# Substitutions in a nanobody against a COQ10 START domain protein

The target was the coenzyme Q-binding protein COQ10 START domain-containing protein from a Vulcanimicrobiota bacterium.

Target sequence: MTEIEIRRQVACPYTRAKELLRDRLQPLADAGASLPQRLSLTFHDRELGKEVEMQFAVARDPMHFDEPWAISWQPEVGGLYPSFHGSLSIRASDTYESARLELHGSYEPPLGAIGKAFDNVLGKHIAEATGARFLDEIASTIEARHLAEEAVKSAGR

Starting nanobody, numbered sequentially along the chain: QVQLVESGGGLVQAGGSLRLSCAASESISSFHVMGWFRQAPGPEREFVATIDLIRDTIYYRNSVKGRFTISRDNAKNTVYLQMNNMKPEDTAVYYCAASLGEDVVRPEKFDYWGQGTQVTVSS

In silico complex, binder last:
Amino acid sequence: MTEIEIRRQVACPYTRAKELLRDRLQPLADAGASLPQRLSLTFHDRELGKEVEMQFAVARDPMHFDEPWAISWQPEVGGLYPSFHGSLSIRASDTYESARLELHGSYEPPLGAIGKAFDNVLGKHIAEATGARFLDEIASTIEARHLAEEAVKSAGR
Amino acid sequence: QVQLVESGGGLVQAGGSLRLSCAASESISSFHVMGWFRQAPGPEREFVATIDLIRDTIYYRNSVKGRFTISRDNAKNTVYLQMNNMKPEDTAVYYCAASLGEDVVRPEKFDYWGQGTQVTVSS
């Protein structure tokens, strides 16, 4: 019921995409940094209200050097939106010429009256849309760096 | 030659507020990342808050999020750090930094530094 799974293809060869993912996340985890992301959420092609800023926290399981990465987010203090806790992995495509980000985990409604008022369908949609935006930001950053690196190689040494 | 000049430091009581300013000698749009680091007595200079000026993405150290706000004014070539609900552990020399590269948190990746401004939070 509260579990979600989100996937995003990454236009970057798997081995390089995995390195770029680590390069992006490791410094944030080491510095104890949060990644804010602004979201404008829609449901059935209709906006659900005003833009919401979410704070993403990244941590690494000591038993897994590269992945899965522990990912959590929560709204600003006192927010009405659900929180999330889960893991981020990167998988190879069939040919290793591209990769796929996978985010697995569960969302938690706010406790108390606010949590009781949440529609399970809307709550799941919010969590999925938030996760999709997070994955899209990560994938786009990897893809942009990969394209820049390929352009340098094509221009010479 | 790029110069970064911090101002706004000083002494504040716990729970109080300060606003730091960092004026750049040239357009801040020429940098990729700009922001604030701090150094307490000891060897480590730690990340506080930075802006990726190209993507307009803001990063905060977890211990300051919700209390500190970084902002910029391109017309004045200035970046600000509004520090609210200050705590004694926020006591440090605060440095403005700027980078031509895309790293947002590692101080060794920043190309330009101010001279620092002392912030002291008394209990």
């Amino acid at each position: 019921m509260t579990e979600i799974e989100i996937r995003r293809q990454v236009a970057c060869p798997y081995t390089r995409a995995k390195e770029l993912l680590r390069d992006r996340l490791q410094p944030l985890a080491d510095a104890g940094a949060s990644l804010p992301q602004r979201l404008s959420l829609t449901f059935h092609d209709r906006e659900l209200g005003k833009e919401v800023e979410m704070q993403f926290a990244v941590a690494r399981d000591p038993m897994h050097f590269d992945e899965p990465w522990a990912i959590s987010w929560q709204p600003e203090v006192g927010g009405l939106y659900p929180s999330f806790h889960g893991s981020l992995s990167i998988r190879a495509s069939d040919t290793y010429e591209s990769a796929r980000l996978e985010l697995h985990g569960s969302y938690e409604p706010p406790l108390g009256a606010i949590g009781k008022a949440f529609d399970n369908v809307l709550g799941k949609h919010i969590a999925e849309a938030t996760g999709a935006r997070f994955l899209d930001e990560i994938a786009s950053t990897i893809e942009a760096r990969h394209l820049a690196e390929e352009a340098v190689k094509s221009a010479g040494r | 030659q790029v110069q970064l000049v911090e101002s706004g430091g000083g002494l504040v009581q716990a729970g109080g507020s300060l606003r730091l300013s960092c004026a750049a000698s040239e357009s801040i749009s020429s940098f990729h990342v700009m922001g604030w680091f701090r150094q307490a007595p000891g060897p480590e200079r730690e990340f506080v808050a930075t802006i990726d000026l190209i993507r307009d993405t803001i990063y905060y150290r977890n211990s300051v999020k919700g209390r500190f706000t970084i902002s910029r004014d391109n017309a004045k070539n200035t970046v600000y750090l509004q520090m609210n609900n200050m705590k004694p552990e926020d006591t440090a020399v605060y440095y403005c930094a700027a980078s031509l590269g895309e790293d947002v948190v590692r101080p060794e990746k920043f190309d330009y530094w101010g001279q620092g401004t002392q912030v002291t939070v008394s209990s």

All structures and outcomes described here are predictions from a structural model, and none was verified by experiment.

Trial 1. Introducing T57N and Y59P into CDR2 decreased predicted affinity relative to the reference, the best design so far, here the starting nanobody. Tyr59 had rested against the target's Leu28 and Leu35, while Thr57 grazed its Pro36. The variant could not be placed reliably on the target. Proline removes the aromatic ring and constrains the backbone, a plausible cause, though neither substitution was tested alone.

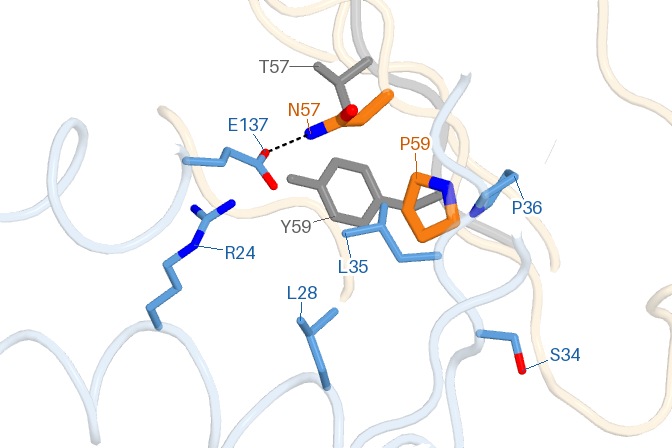
Y59P and T57N near target Leu28, Leu35 and Pro36, with old side chains gray, new ones orange and target residues blue. Dashes in these pictures mark polar contacts in a single prediction; only those that persist from model to model count as bonds in the text.

Trial 2. The substitutions were I58N in CDR2 and V104P in CDR3, and the modelled hold on the target was tighter. Ile58 had only brushed target Pro36, whereas the polar Asn58 also lightly reached Glu53 and Gln55. Pro104 lost valine's faint contact with target Leu28, and the binder's Asp56 gained a backbone hydrogen bond to target Arg38. The credit could not be divided, and both substitutions entered the reference.

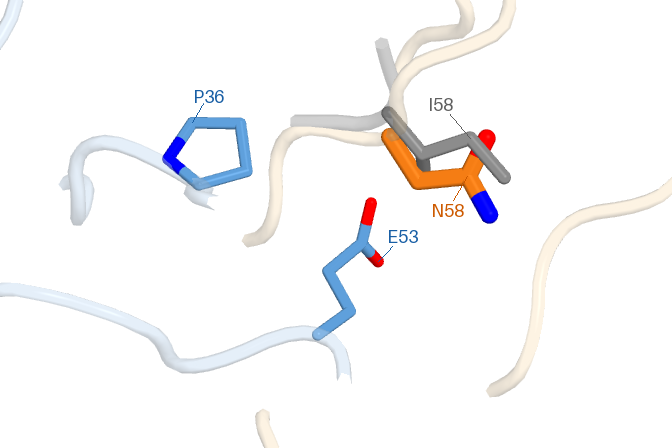
I58N beside target Pro36 and Glu53.

Trial 3. Given R55D in CDR2, the variant was expected to fall far short of the reference in binding. Arg55 had made no stable contact with the target, yet with aspartate the model found no dependable binding position. Charge reversal may have disturbed the loop or its longer-range electrostatics, but the contacts did not explain the result.

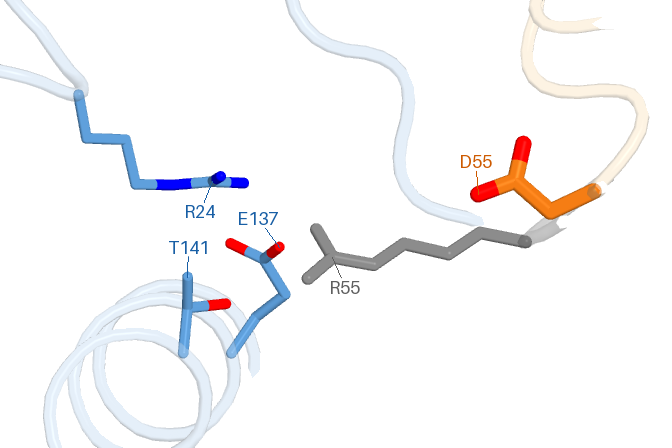
R55D with target Arg24, Glu137 and Thr141.

Trial 4. The variant with Y59F and E102L was predicted to bind much less tightly than the reference. Tyr59 had lain against target Leu28 and Pro36, and Glu102 in CDR3 had no lasting partner. Phenylalanine kept the ring without its hydroxyl, and leucine removed a charge. The complex became uncertain, and either substitution could have been responsible.

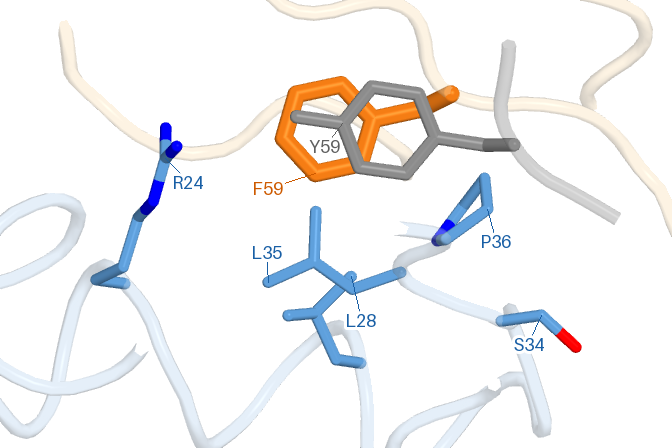
Y59F near target Leu28, Leu35 and Pro36.

Trial 5. Introducing R55G and N58R greatly decreased predicted affinity. Asn58 had lightly touched target Pro36, Glu53 and Gln55, while Arg55 had no steady contact. An arginine at 58 might in principle pair with that glutamate, but no trustworthy complex emerged. Its length, or the flexibility of glycine at 55, may have unsettled CDR2.

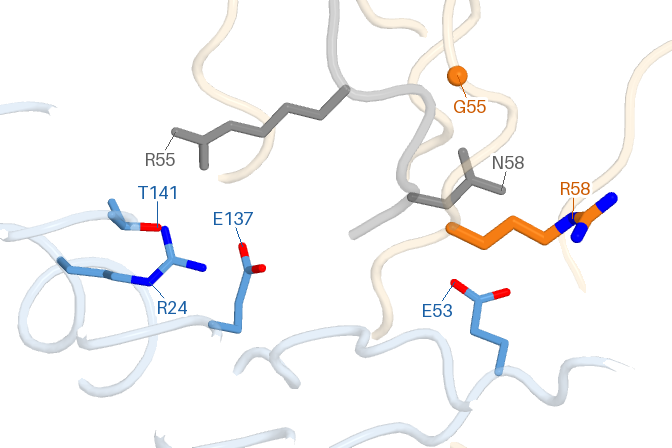
N58R and R55G with target Glu53, Arg24 and Glu137.

Trial 6. With N58L and V105L, the computed hold on the target was far looser, and the binder's placement became unreliable. Val105 in CDR3 had sat against Pro27 and Ala31 of a target helix, where leucine may have been too long. Leu58 also put a nonpolar group where asparagine had approached the target's polar Glu53 and Gln55.

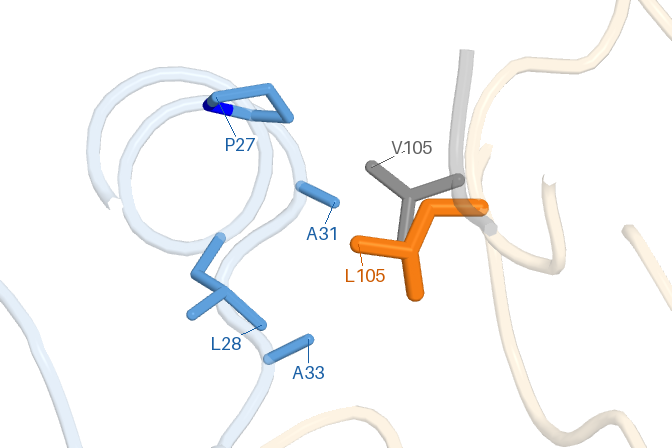
V105L beside target Pro27, Leu28 and Ala31.

Trial 7. Given Y59W and V105T, the variant was expected to bind far more weakly than the reference. Both positions had made nonpolar contacts, Tyr59 with target Leu28 and Pro36, and Val105 with target Pro27 and Ala31. Tryptophan added bulk, and threonine exchanged a methyl for a hydroxyl. Either could have spoiled the fit, which the model no longer resolved.

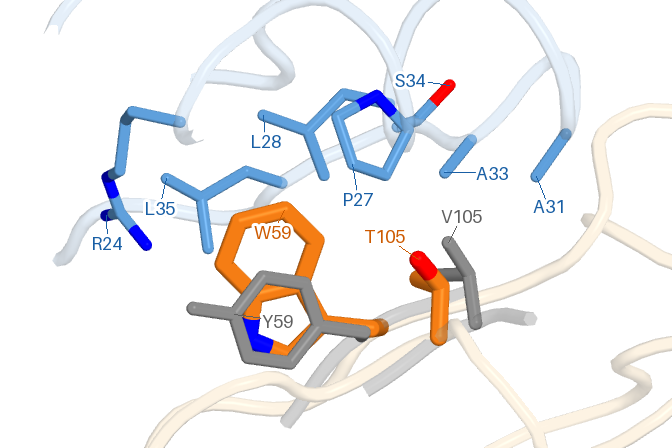
Y59W and V105T around target Pro27, Leu28, Ala31 and Leu35.

Trial 8. The variant with D56P and E102D was predicted to bind much less tightly, with no well-defined position on the target. Asp56 in CDR2 had held target Arg38 through a salt bridge and a backbone hydrogen bond. Proline has neither a charge nor a backbone NH, making it the likelier cause, although shortening the uncontacted Glu102 may have contributed.

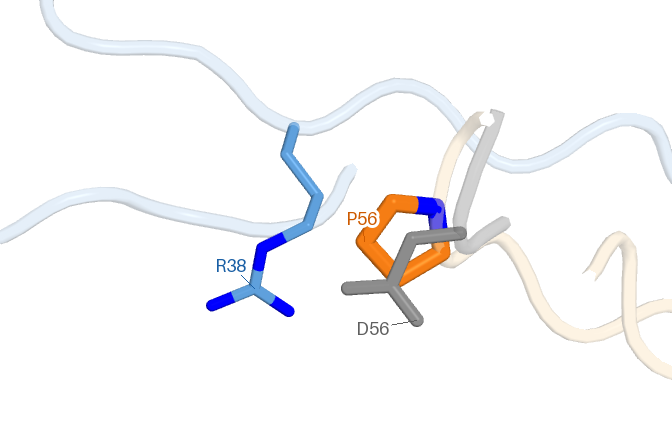
D56P beside target Arg38.

Trial 9. Introducing V105F sharply decreased predicted affinity. Valine's contacts with target Pro27 and Ala31 gave way to an uncertain complex. As a single substitution, this suggested that hydrophobicity was not enough here, and that the helix surface left too little room for an aromatic ring.

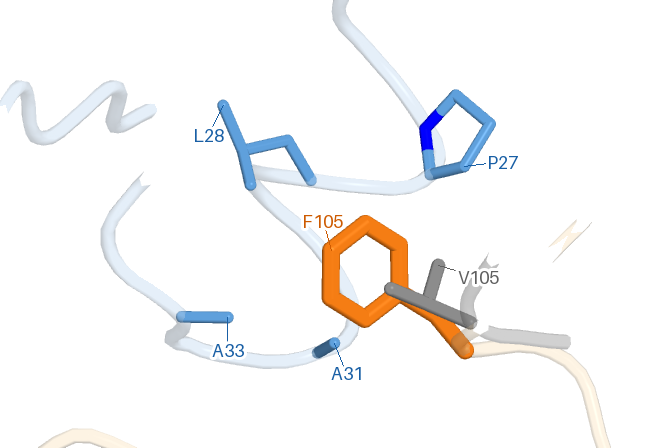
V105F beside target Pro27, Leu28 and Ala31.

Trial 10. The substitutions were R55Y and E102Q, and the modelled hold was far looser. Neither original residue had touched the target consistently, but the variant could not be positioned with confidence. Each substitution removed a charge, though the contacts offered no explanation for the loss.

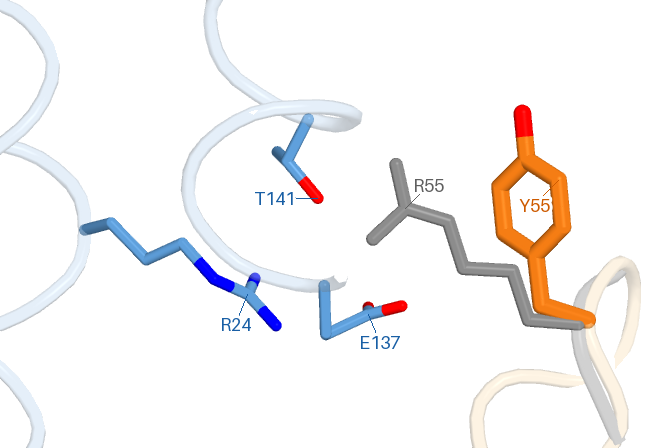
R55Y, laid onto the earlier design's pose, with target Arg24, Glu137 and Thr141.

Trial 11. Given D56W, the variant was expected to fall short of the reference in binding. Trp56 kept the backbone hydrogen bond to target Arg38 but lost aspartate's salt bridge. The position therefore accommodated a large side chain, while the negative charge appeared to add something that bulk could not replace.

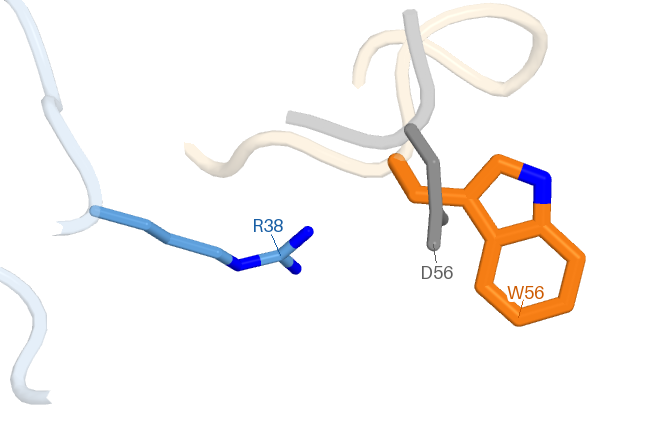
D56W beside target Arg38.

Trial 12. Taken alone, T57L was predicted to give much tighter binding than the reference. Thr57 had only skimmed target Pro36 and Glu53, whereas Leu57 settled against Pro36, Gln37 and Arg38 on a target strand. The longer, nonpolar side chain probably covered the proline ring and the aliphatic parts of its neighbours. This variant became the reference.

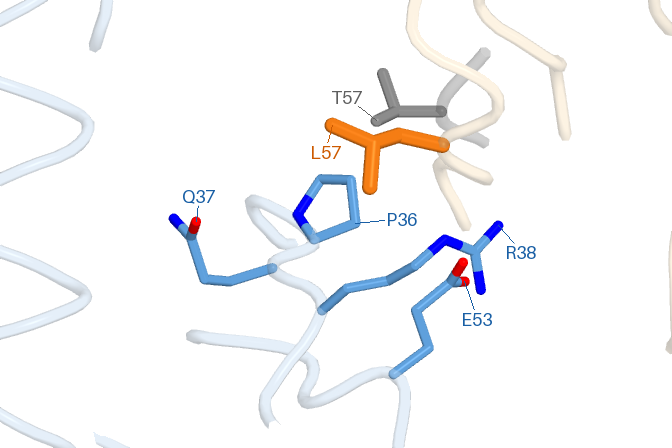
T57L with target Pro36, Gln37, Arg38 and Glu53.

Trial 13. Introducing R55K and L57T decreased predicted affinity. Lys55 kept the positive charge and just reached target Arg38, which Arg55 had not. Restoring threonine reduced leucine's close packing to glancing contacts with target Pro36, Arg38 and Glu53, and the binder's Val105 lost a contact with target Leu28. The reversal at 57 fitted the previous trial, leaving lysine's own effect unknown.

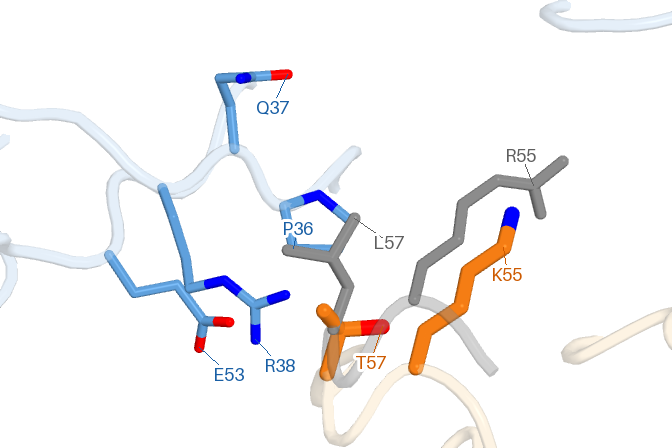
L57T and R55K near target Pro36, Gln37, Arg38 and Glu53.

Trial 14. With N58H and R106Q, the computed hold on the target was tighter. By then Asn58 lay against target Glu53 and hydrogen-bonded to it, with a backbone bond to target Gln55. His58 kept all of this and added a backbone bond to Glu53, which Leu57 now also contacted closely. Gln106 in CDR3 met target Pro27 as arginine had. The new contacts pointed to histidine, without isolating it, and both substitutions joined the reference.

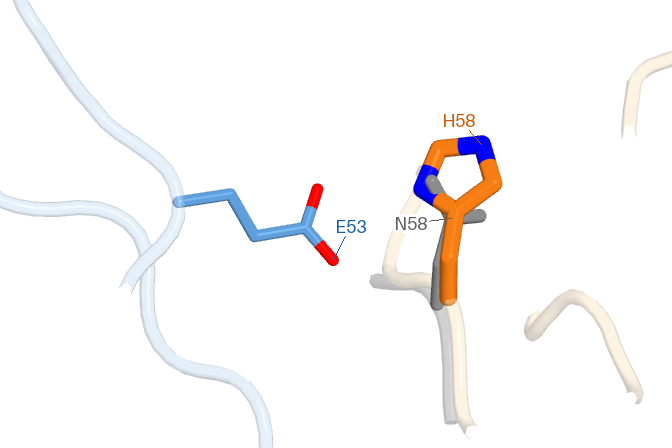
N58H beside target Glu53.

Trial 15. Given L57I and V105F, the variant was expected to fall far below the reference in binding, and its placement was unreliable. Leu57 had covered target Pro36, Gln37, Arg38 and Glu53, and Val105 had covered target Pro27, Leu28 and Ala31. V105F had already caused a large predicted loss alone, so isoleucine's different branching could not be judged.

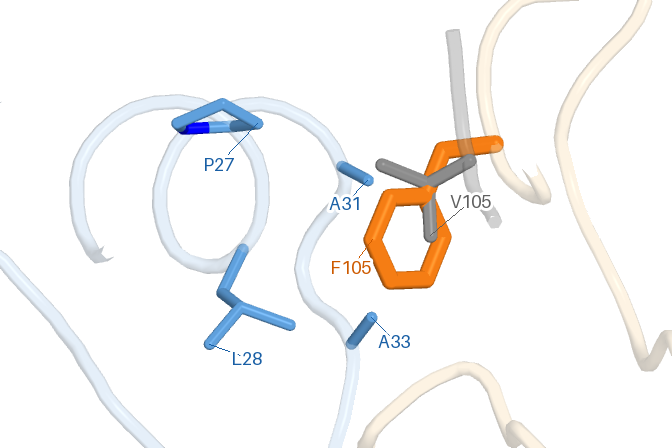
V105F with target Pro27, Leu28 and Ala31.

Trial 16. Taken alone, H58K was predicted to bind less tightly than the reference. Lys58 retained the backbone hydrogen bonds to target Glu53 and Gln55 but lost histidine's packing and side-chain bond with Glu53. No salt bridge replaced them, suggesting that a well-placed hydrogen-bonding group mattered more than an opposite charge.

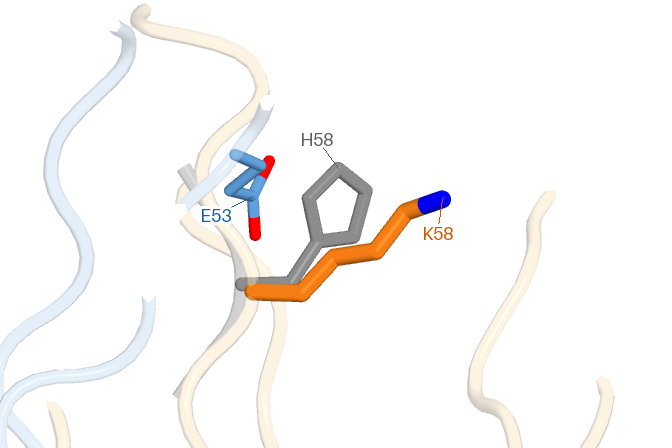
H58K beside target Glu53.

The best design came from trial 14 and carried T57L, I58H, V104P and R106Q. Its interface was modelled with confidence, and it was predicted to bind far better than the starting nanobody.

Final sequence: QVQLVESGGGLVQAGGSLRLSCAASESISSFHVMGWFRQAPGPEREFVATIDLIRDLHYYRNSVKGRFTISRDNAKNTVYLQMNNMKPEDTAVYYCAASLGEDPVQPEKFDYWGQGTQVTVSS

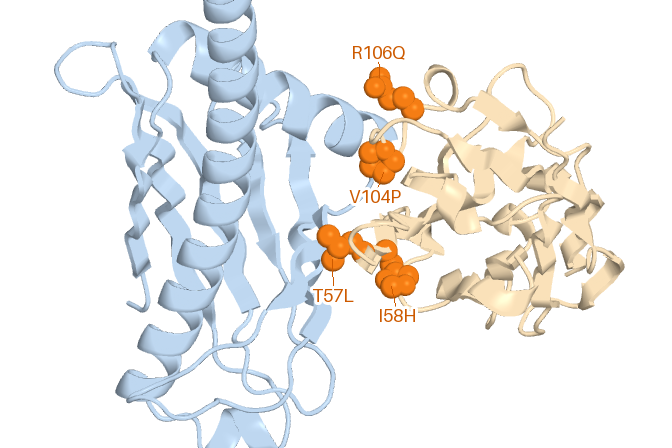
The final complex, with the target pale blue, the binder pale orange and side chains that differ from the start as orange spheres.

Against the target's strands, the predictions favored three adjacent CDR2 residues: an acidic Asp56 for Arg38, a nonpolar Leu57 over Pro36 to Arg38, and a hydrogen-bonding His58 for Glu53. They also favored compact, nonpolar Val105 against target Pro27, Leu28 and Ala31, and keeping Tyr59 against target Leu28 and Pro36, although Tyr59 was only changed in pairs. In the final model, Gln106 met target Pro27 and Glu102 formed a salt bridge with target Arg145. Framework residues Phe47, Tyr60, Arg61, Asn62 and Lys65, never varied, held the target from Ala31 to Ser34 through packing and hydrogen bonds.

The clearest substitutions to avoid, on these predictions, were phenylalanine at binder position 105, aspartate at 55, tryptophan at 56 and lysine at 58. Every variant that altered Arg55 or Glu102 was also predicted to bind worse, mostly alongside another substitution, so the lack of a steady contact was no assurance that a position was free to change.